# Mutating an antibody Fv against a poppy phosphotransfer protein

The target is the histidine-containing phosphotransfer protein of Papaver nudicaule: MADASILKHELADLVAKNFKDGILGNQYKLIQNLRSDDAWFIVVALKMFCNDTEQRFREIDEKHMKPYMDITAIPIYVELIKGSSLCVGSDKLTEACRGFMRNSYTNNILGCQKAMTVLIREFNRVKDVFQKIIELERGINILSGAGPEPAPPAYNI

The starting antibody Fv: VH: EVQLVESGGGLVQPGRSLRLSCAASGFTSILDSMHWVRQVPGKGLEWVSGIVGLRDVTGYVKSVKGRFTISRDNAKNSLYLQMNSLRAEDTALYYCVKNELNPFTGEYSESWGQGTLVTVSS VL: DIQMTQSPSTLSASVGDRVTITCRASQSISDDLAWYQQKPGKAPKFLIYKASTLQRGTPSRFSGSGDGTEFSLTISSLQPDDFATYYCLEYDSLPFTFGQGTKVEIK

Binder residues carry the label VH or VL, and unlabelled residues belong to the target. Numbering is sequential along each chain, not by an antibody scheme. All structures and binding changes here are computed predictions, not observations.

The site comprises a loop, Lys66 to Met69, and neighbouring helices. These present acidic Glu54 and Asp61, polar Gln113, and nonpolar Phe57, Met65, Ile109, Leu110 and Ile120. Initially, VL meets the loop, CDR-H2 lies against the helices, and CDR-H1 and CDR-H3 reach both.

## 1. VH Glu110Val and VL Tyr49Met

The mutant bearing VH Glu110Val and VL Tyr49Met is predicted to bind about as well as the start, which remains the working design. In CDR-H3, valine gives up glutamate's hydrogen bond to Tyr68 and only grazes Pro67. The framework methionine rests against Tyr68, as tyrosine did. New packing on His64 and Met65 may offset the losses.

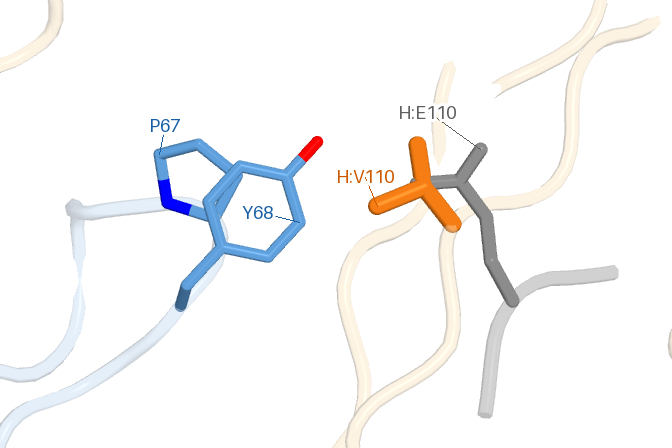
VH Glu110Val is shown with the old side chain gray, the new one orange, and target Pro67 and Tyr68 blue. Here and below, any dashes link polar atoms that lie close in one sampled model; the discussion ignores those that don't recur across predictions.

## 2. VH Gly106Asp

Relative to the working design, VH Gly106Asp sharply lowers predicted affinity and is dropped. This CDR-H3 glycine just brushes Ile109. The mutant cannot be placed reliably, so contacts offer no explanation, but a carboxylate may suit neither the loop's shape nor its nonpolar neighbour.

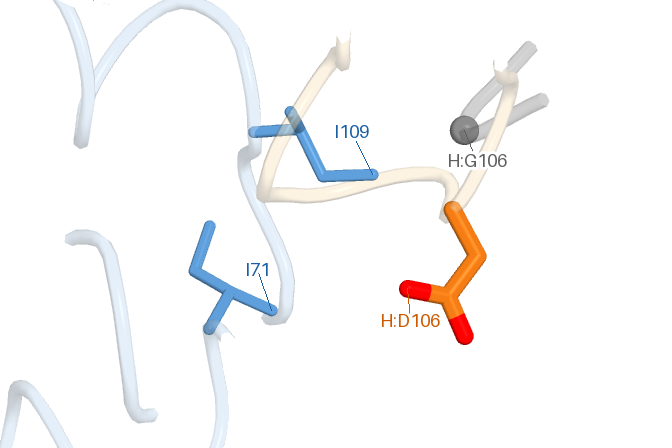
VH Gly106Asp is overlaid on the earlier pose, near Ile71 and Ile109.

## 3. VH Gly106Asp and VH Tyr108Gly

With VH Gly106Asp and VH Tyr108Gly, modelled binding suffers badly, and neither is kept. The CDR-H3 tyrosine lies against Tyr68 and Met69 and hydrogen-bonds to the Met69 backbone. Glycine has no side chain to supply that packing, but no dependable pose emerges, and the aspartate alone already causes a large loss.

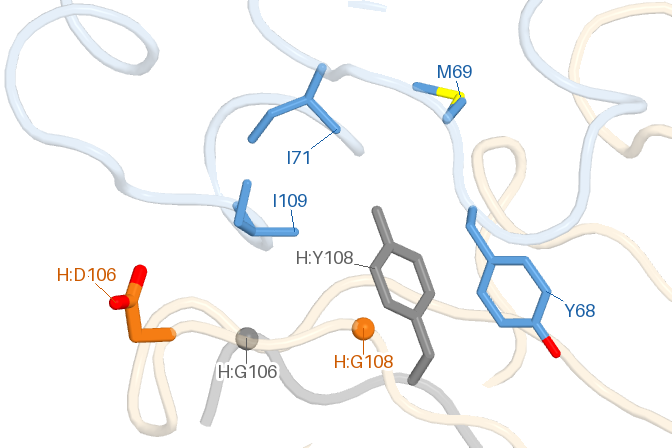
VH Tyr108Gly and VH Gly106Asp appear with Tyr68, Met69, Ile71 and Ile109.

## 4. VH Leu54Gly and VH Arg55Pro

VH Leu54Gly with VH Arg55Pro seems to hurt predicted binding greatly and is set aside. In CDR-H2, the leucine contacts Ile60, Met65 and Met116, while the arginine forms salt bridges with Glu54 and Asp61 and leans on Phe57 and Ile120. The mutant's placement is uncertain; losing nonpolar bulk and positive charge together is a plausible cause, as is a reshaped backbone.

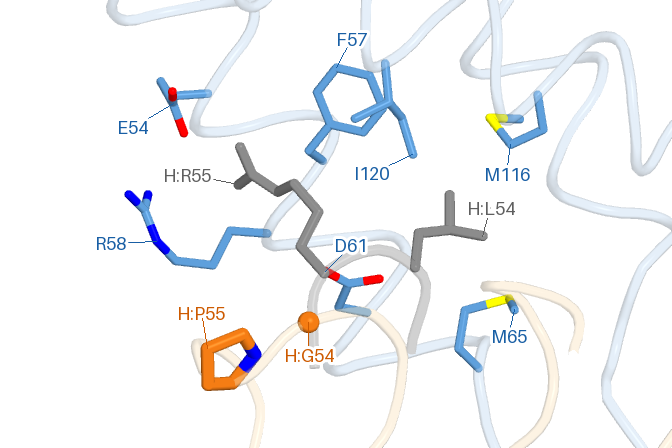
VH Leu54Gly and VH Arg55Pro are superimposed on the earlier pose, near Glu54, Phe57, Asp61, Met65 and Ile120.

## 5. VH Glu110Arg and VL Tyr91Arg

VH Glu110Arg plus VL Tyr91Arg gives a large loss in computed affinity, so the working design stands. The glutamate hydrogen-bonds to Tyr68, and the CDR-L3 tyrosine covers Lys66, Pro67 and Tyr68. Added positive charge near Lys66 may be unfavorable, though there is no trustworthy pose to check.

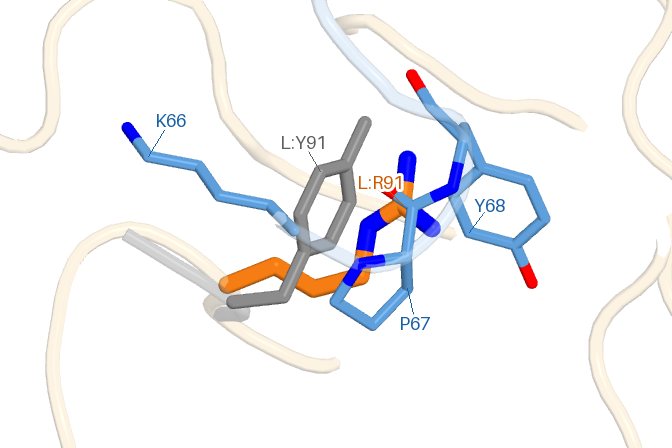
VL Tyr91Arg is laid onto the earlier pose beside Lys66, Pro67 and Tyr68.

## 6. VH Tyr108Glu and VL Asp92Val

With VH Tyr108Glu and VL Asp92Val, the binder is predicted to rank far below the working design and is discarded. Glutamate puts a charge where a ring met Tyr68 and Met69, and valine removes the CDR-L3 carboxylate that paired with Lys66. Either could matter, and the mutant's contacts are unresolved.

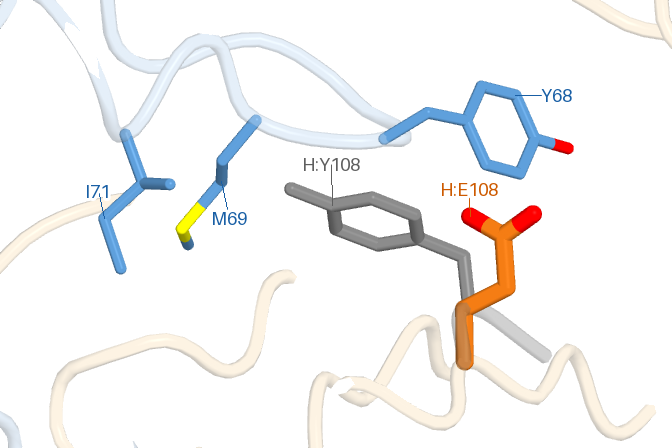
VH Tyr108Glu is overlaid on the earlier pose with Tyr68, Met69 and Ile71.

## 7. VH Leu31Ser

The mutant bearing VH Leu31Ser is expected to hold the target about as well as the working design, and is not adopted. In CDR-H1, packing against Met69 and Gln113 gives way to a hydrogen bond with Gln113. VH Ser29 meanwhile loses its own bond to Gln113, suggesting an exchange with little net benefit.

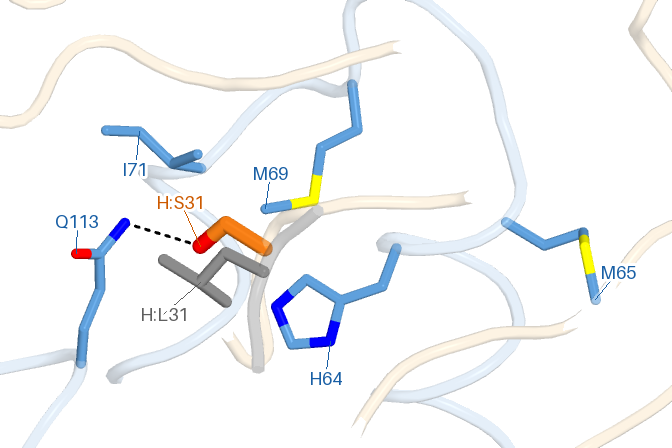
VH Leu31Ser is shown among His64, Met65, Met69, Ile71 and Gln113.

## 8. VH Leu31Lys and VH Tyr108Gln

Against the working design, VH Leu31Lys with VH Tyr108Gln raises predicted affinity, and both are carried forward. Lysine keeps leucine's contact with Gln113 but not Met69. Glutamine preserves tyrosine's packing and its hydrogen bond to the Met69 backbone.

Elsewhere, VH Ser33 and VH His35 settle against Met65, and the histidine hydrogen-bonds to its backbone, while VH Ile30 and VH Leu54 shed some contacts. This closer fit around Met65 may explain the gain, which cannot be assigned to either mutation alone.

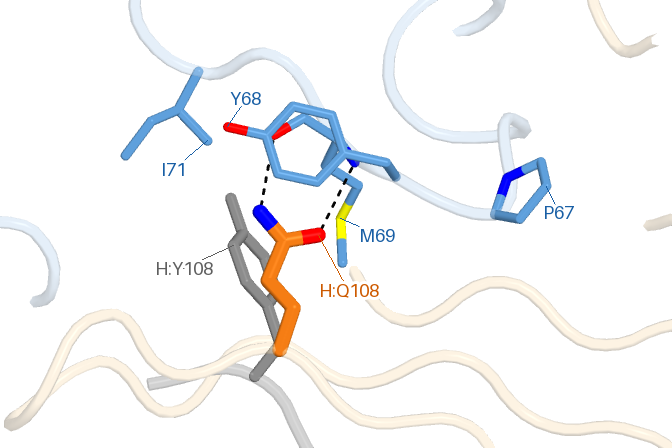
VH Tyr108Gln appears beside Pro67, Tyr68, Met69 and Ile71.

## 9. VH Asn99Asp and VL Tyr49Phe

With VH Asn99Asp and VL Tyr49Phe, computed binding suffers severely, and the pair is dropped. The CDR-H3 aspartate still meets Pro67 and the framework ring still meets Tyr68, but VH Ser33 and VH His35 let go of Met65. A new charge beside nonpolar proline, or the missing hydroxyl, may disturb the surrounding fit.

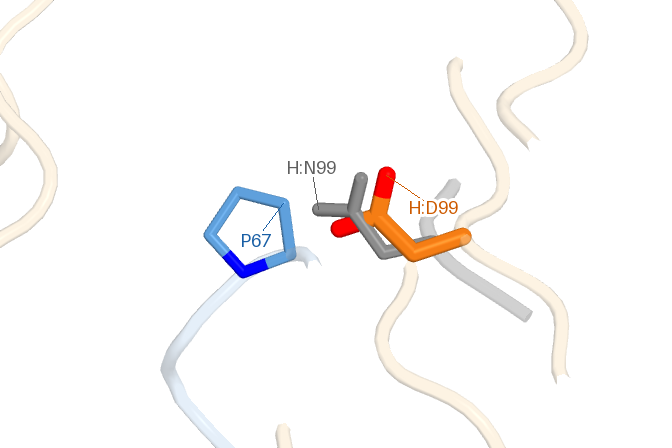
VH Asn99Asp is shown next to Pro67.

## 10. VH Val57Thr

VH Val57Thr seems to help predicted binding and joins the working design. The CDR-H2 valine rests against Asp61. Threonine has nearly the same branched shape and keeps that contact, while its hydroxyl adds a hydrogen bond to Asp61. Giving this acidic residue a polar partner probably accounts for the gain.

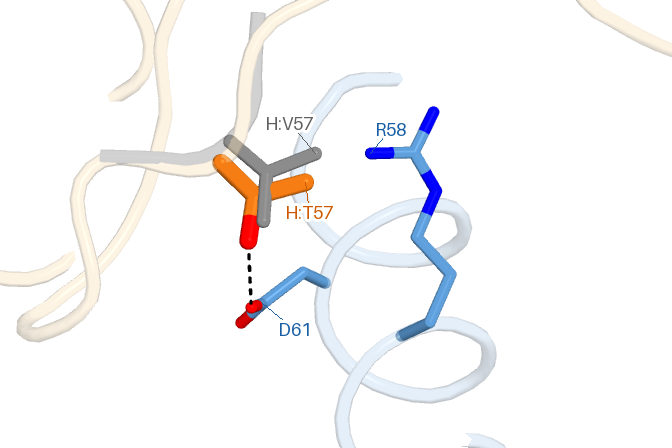
VH Val57Thr is drawn with Arg58 and Asp61.

## 11. VH Gly50Trp and VL Leu94Val

VH Gly50Trp plus VL Leu94Val brings a large loss in modelled affinity and is not kept. Where the CDR-H2 glycine skimmed Met65, tryptophan presses on Glu62, Lys66 and Pro67. The shorter CDR-L3 valine loses leucine's contact with Met65, the pose shifts, and VH Ser33 and VH His35 also leave Met65. The new contacts apparently cannot replace that grip.

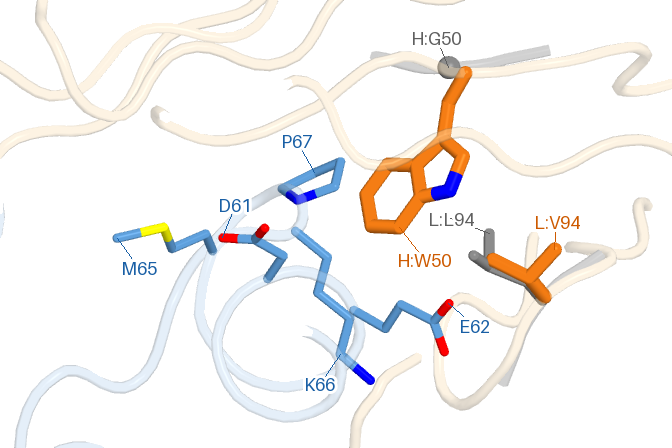
VH Gly50Trp and VL Leu94Val appear with Asp61, Glu62, Met65, Lys66 and Pro67.

## 12. VH Val52Ser and VH Arg55Lys

With VH Val52Ser and VH Arg55Lys, the binder is expected to rank below the working design, which stays. In CDR-H2, serine keeps Met65 but trades valine's packing on Asp61 and His64 for a hydrogen bond to Asp61. Lysine also engages Asp61, giving up arginine's salt bridge to Glu54 and its contacts with Phe57 and Ile120. The new hydrogen bonds seem insufficient compensation.

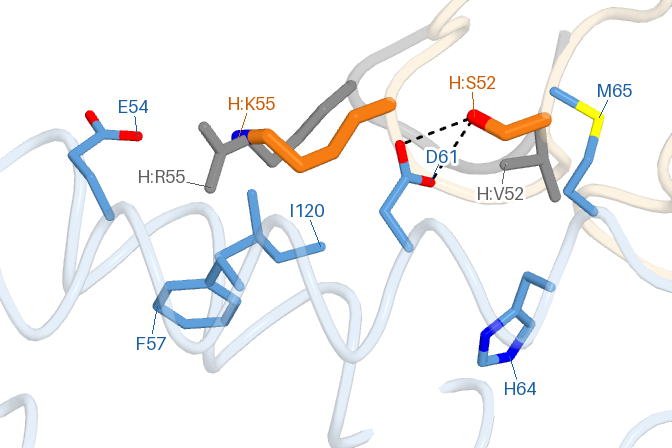
VH Val52Ser and VH Arg55Lys are shown with Glu54, Phe57, Asp61, His64, Met65 and Ile120.

## 13. VH Lys31Leu and VH Gln108Tyr

The mutant bearing VH Lys31Leu and VH Gln108Tyr is predicted to bind far worse than the working design, so lysine and glutamine stay. This reverses mutant 8 while retaining VH Thr57. Leucine adds contact with His64 and tyrosine with Met69, yet VH Ser33 loses Met65 and VH His35 loses its bond to that backbone. The reversal supports the idea that this pair acts through its neighbours.

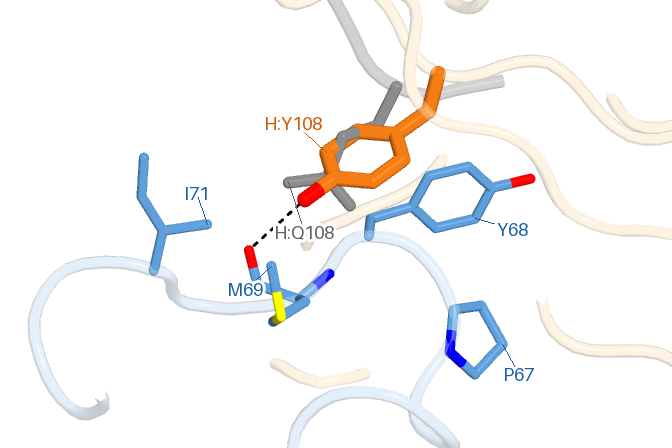
VH Gln108Tyr is drawn beside Pro67, Tyr68, Met69 and Ile71.

## 14. VH Arg55Lys and VH Glu100Tyr

Compared with the working design, VH Arg55Lys with VH Glu100Tyr greatly lowers computed affinity, and both are dropped. Lysine keeps the Glu54 salt bridge this time, but again lacks arginine's packing on Phe57 and Ile120, so charge alone may not suffice. In CDR-H3, tyrosine replaces a glutamate with no stable target contact and scarcely reaches Tyr68. The pose also shifts, breaking contacts with Met65 and Gln113; either mutation could be responsible.

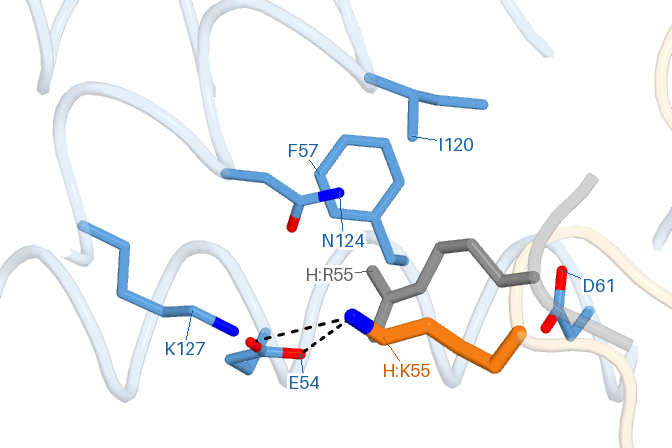
VH Arg55Lys appears among Glu54, Phe57, Asp61 and Ile120.

## 15. VH Gly50Ser and VH Pro103Gln

With VH Gly50Ser and VH Pro103Gln, predicted binding suffers heavily, and the working design is unchanged. Serine, like glycine, hardly meets Met65. In CDR-H3, glutamine keeps proline's contact with Leu110 but not Ile109. VH Phe104 also loses Leu110, and VH His35 its bond to the Met65 backbone. Proline's rigidity may hold this loop against the nonpolar patch, though the serine could contribute to the loss.

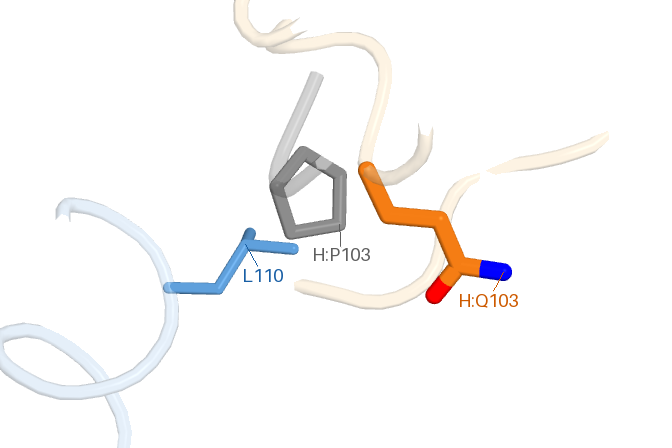
VH Pro103Gln is shown beside Leu110, with the old binder laid onto the new pose.

## The final design and what the target wants

The best design is mutant 10, carrying VH Leu31Lys, VH Val57Thr and VH Tyr108Gln. It is predicted to bind far better than the start, with a confidently modelled interface.

Final sequence: VH: EVQLVESGGGLVQPGRSLRLSCAASGFTSIKDSMHWVRQVPGKGLEWVSGIVGLRDTTGYVKSVKGRFTISRDNAKNSLYLQMNSLRAEDTALYYCVKNELNPFTGEQSESWGQGTLVTVSS VL: DIQMTQSPSTLSASVGDRVTITCRASQSISDDLAWYQQKPGKAPKFLIYKASTLQRGTPSRFSGSGDGTEFSLTISSLQPDDFATYYCLEYDSLPFTFGQGTKVEIK

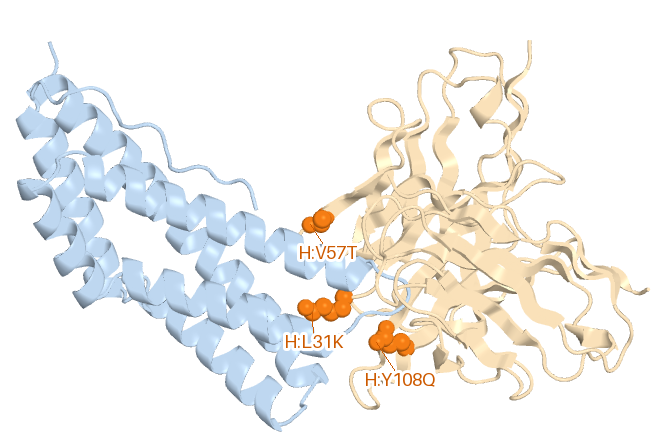
The final complex shows the target in pale blue and the binder in pale orange, with side chains changed from the start as orange spheres.

The predictions favor a close fit around Met65, supplied by VH Ser33, VH His35, VH Val52, VL Leu94 and VL Phe96. Every mutant that loses the histidine's hydrogen bond to the Met65 backbone fares much worse. VH Lys31 and VH Gln108, as a pair, appear to support this arrangement better than leucine and tyrosine.

On the helices, they favor a small hydrogen-bond donor, VH Thr57, facing Asp61, and VH Arg55, which combines charge pairing at Glu54 with packing on Phe57 and Ile120. Nonpolar side chains cover the rest: VH Leu54 at Thr117 and Ile120, and VH Leu101, VH Pro103 and VH Phe104 over Ile109 and Leu110. At the target's loop, the favored design places acidic VL Asp32 and VL Asp92 by Lys66, and aromatic VL Tyr49, VL Tyr91 and VL Phe96 along Lys66 to Tyr68.

The predictions argue directly against aspartate in place of VH Gly106. Less certainly, because these changes come only in pairs, they discourage enlarging VH Gly50, replacing VH Arg55 or VH Pro103, and adding charge at VH Asn99 or VL Tyr91.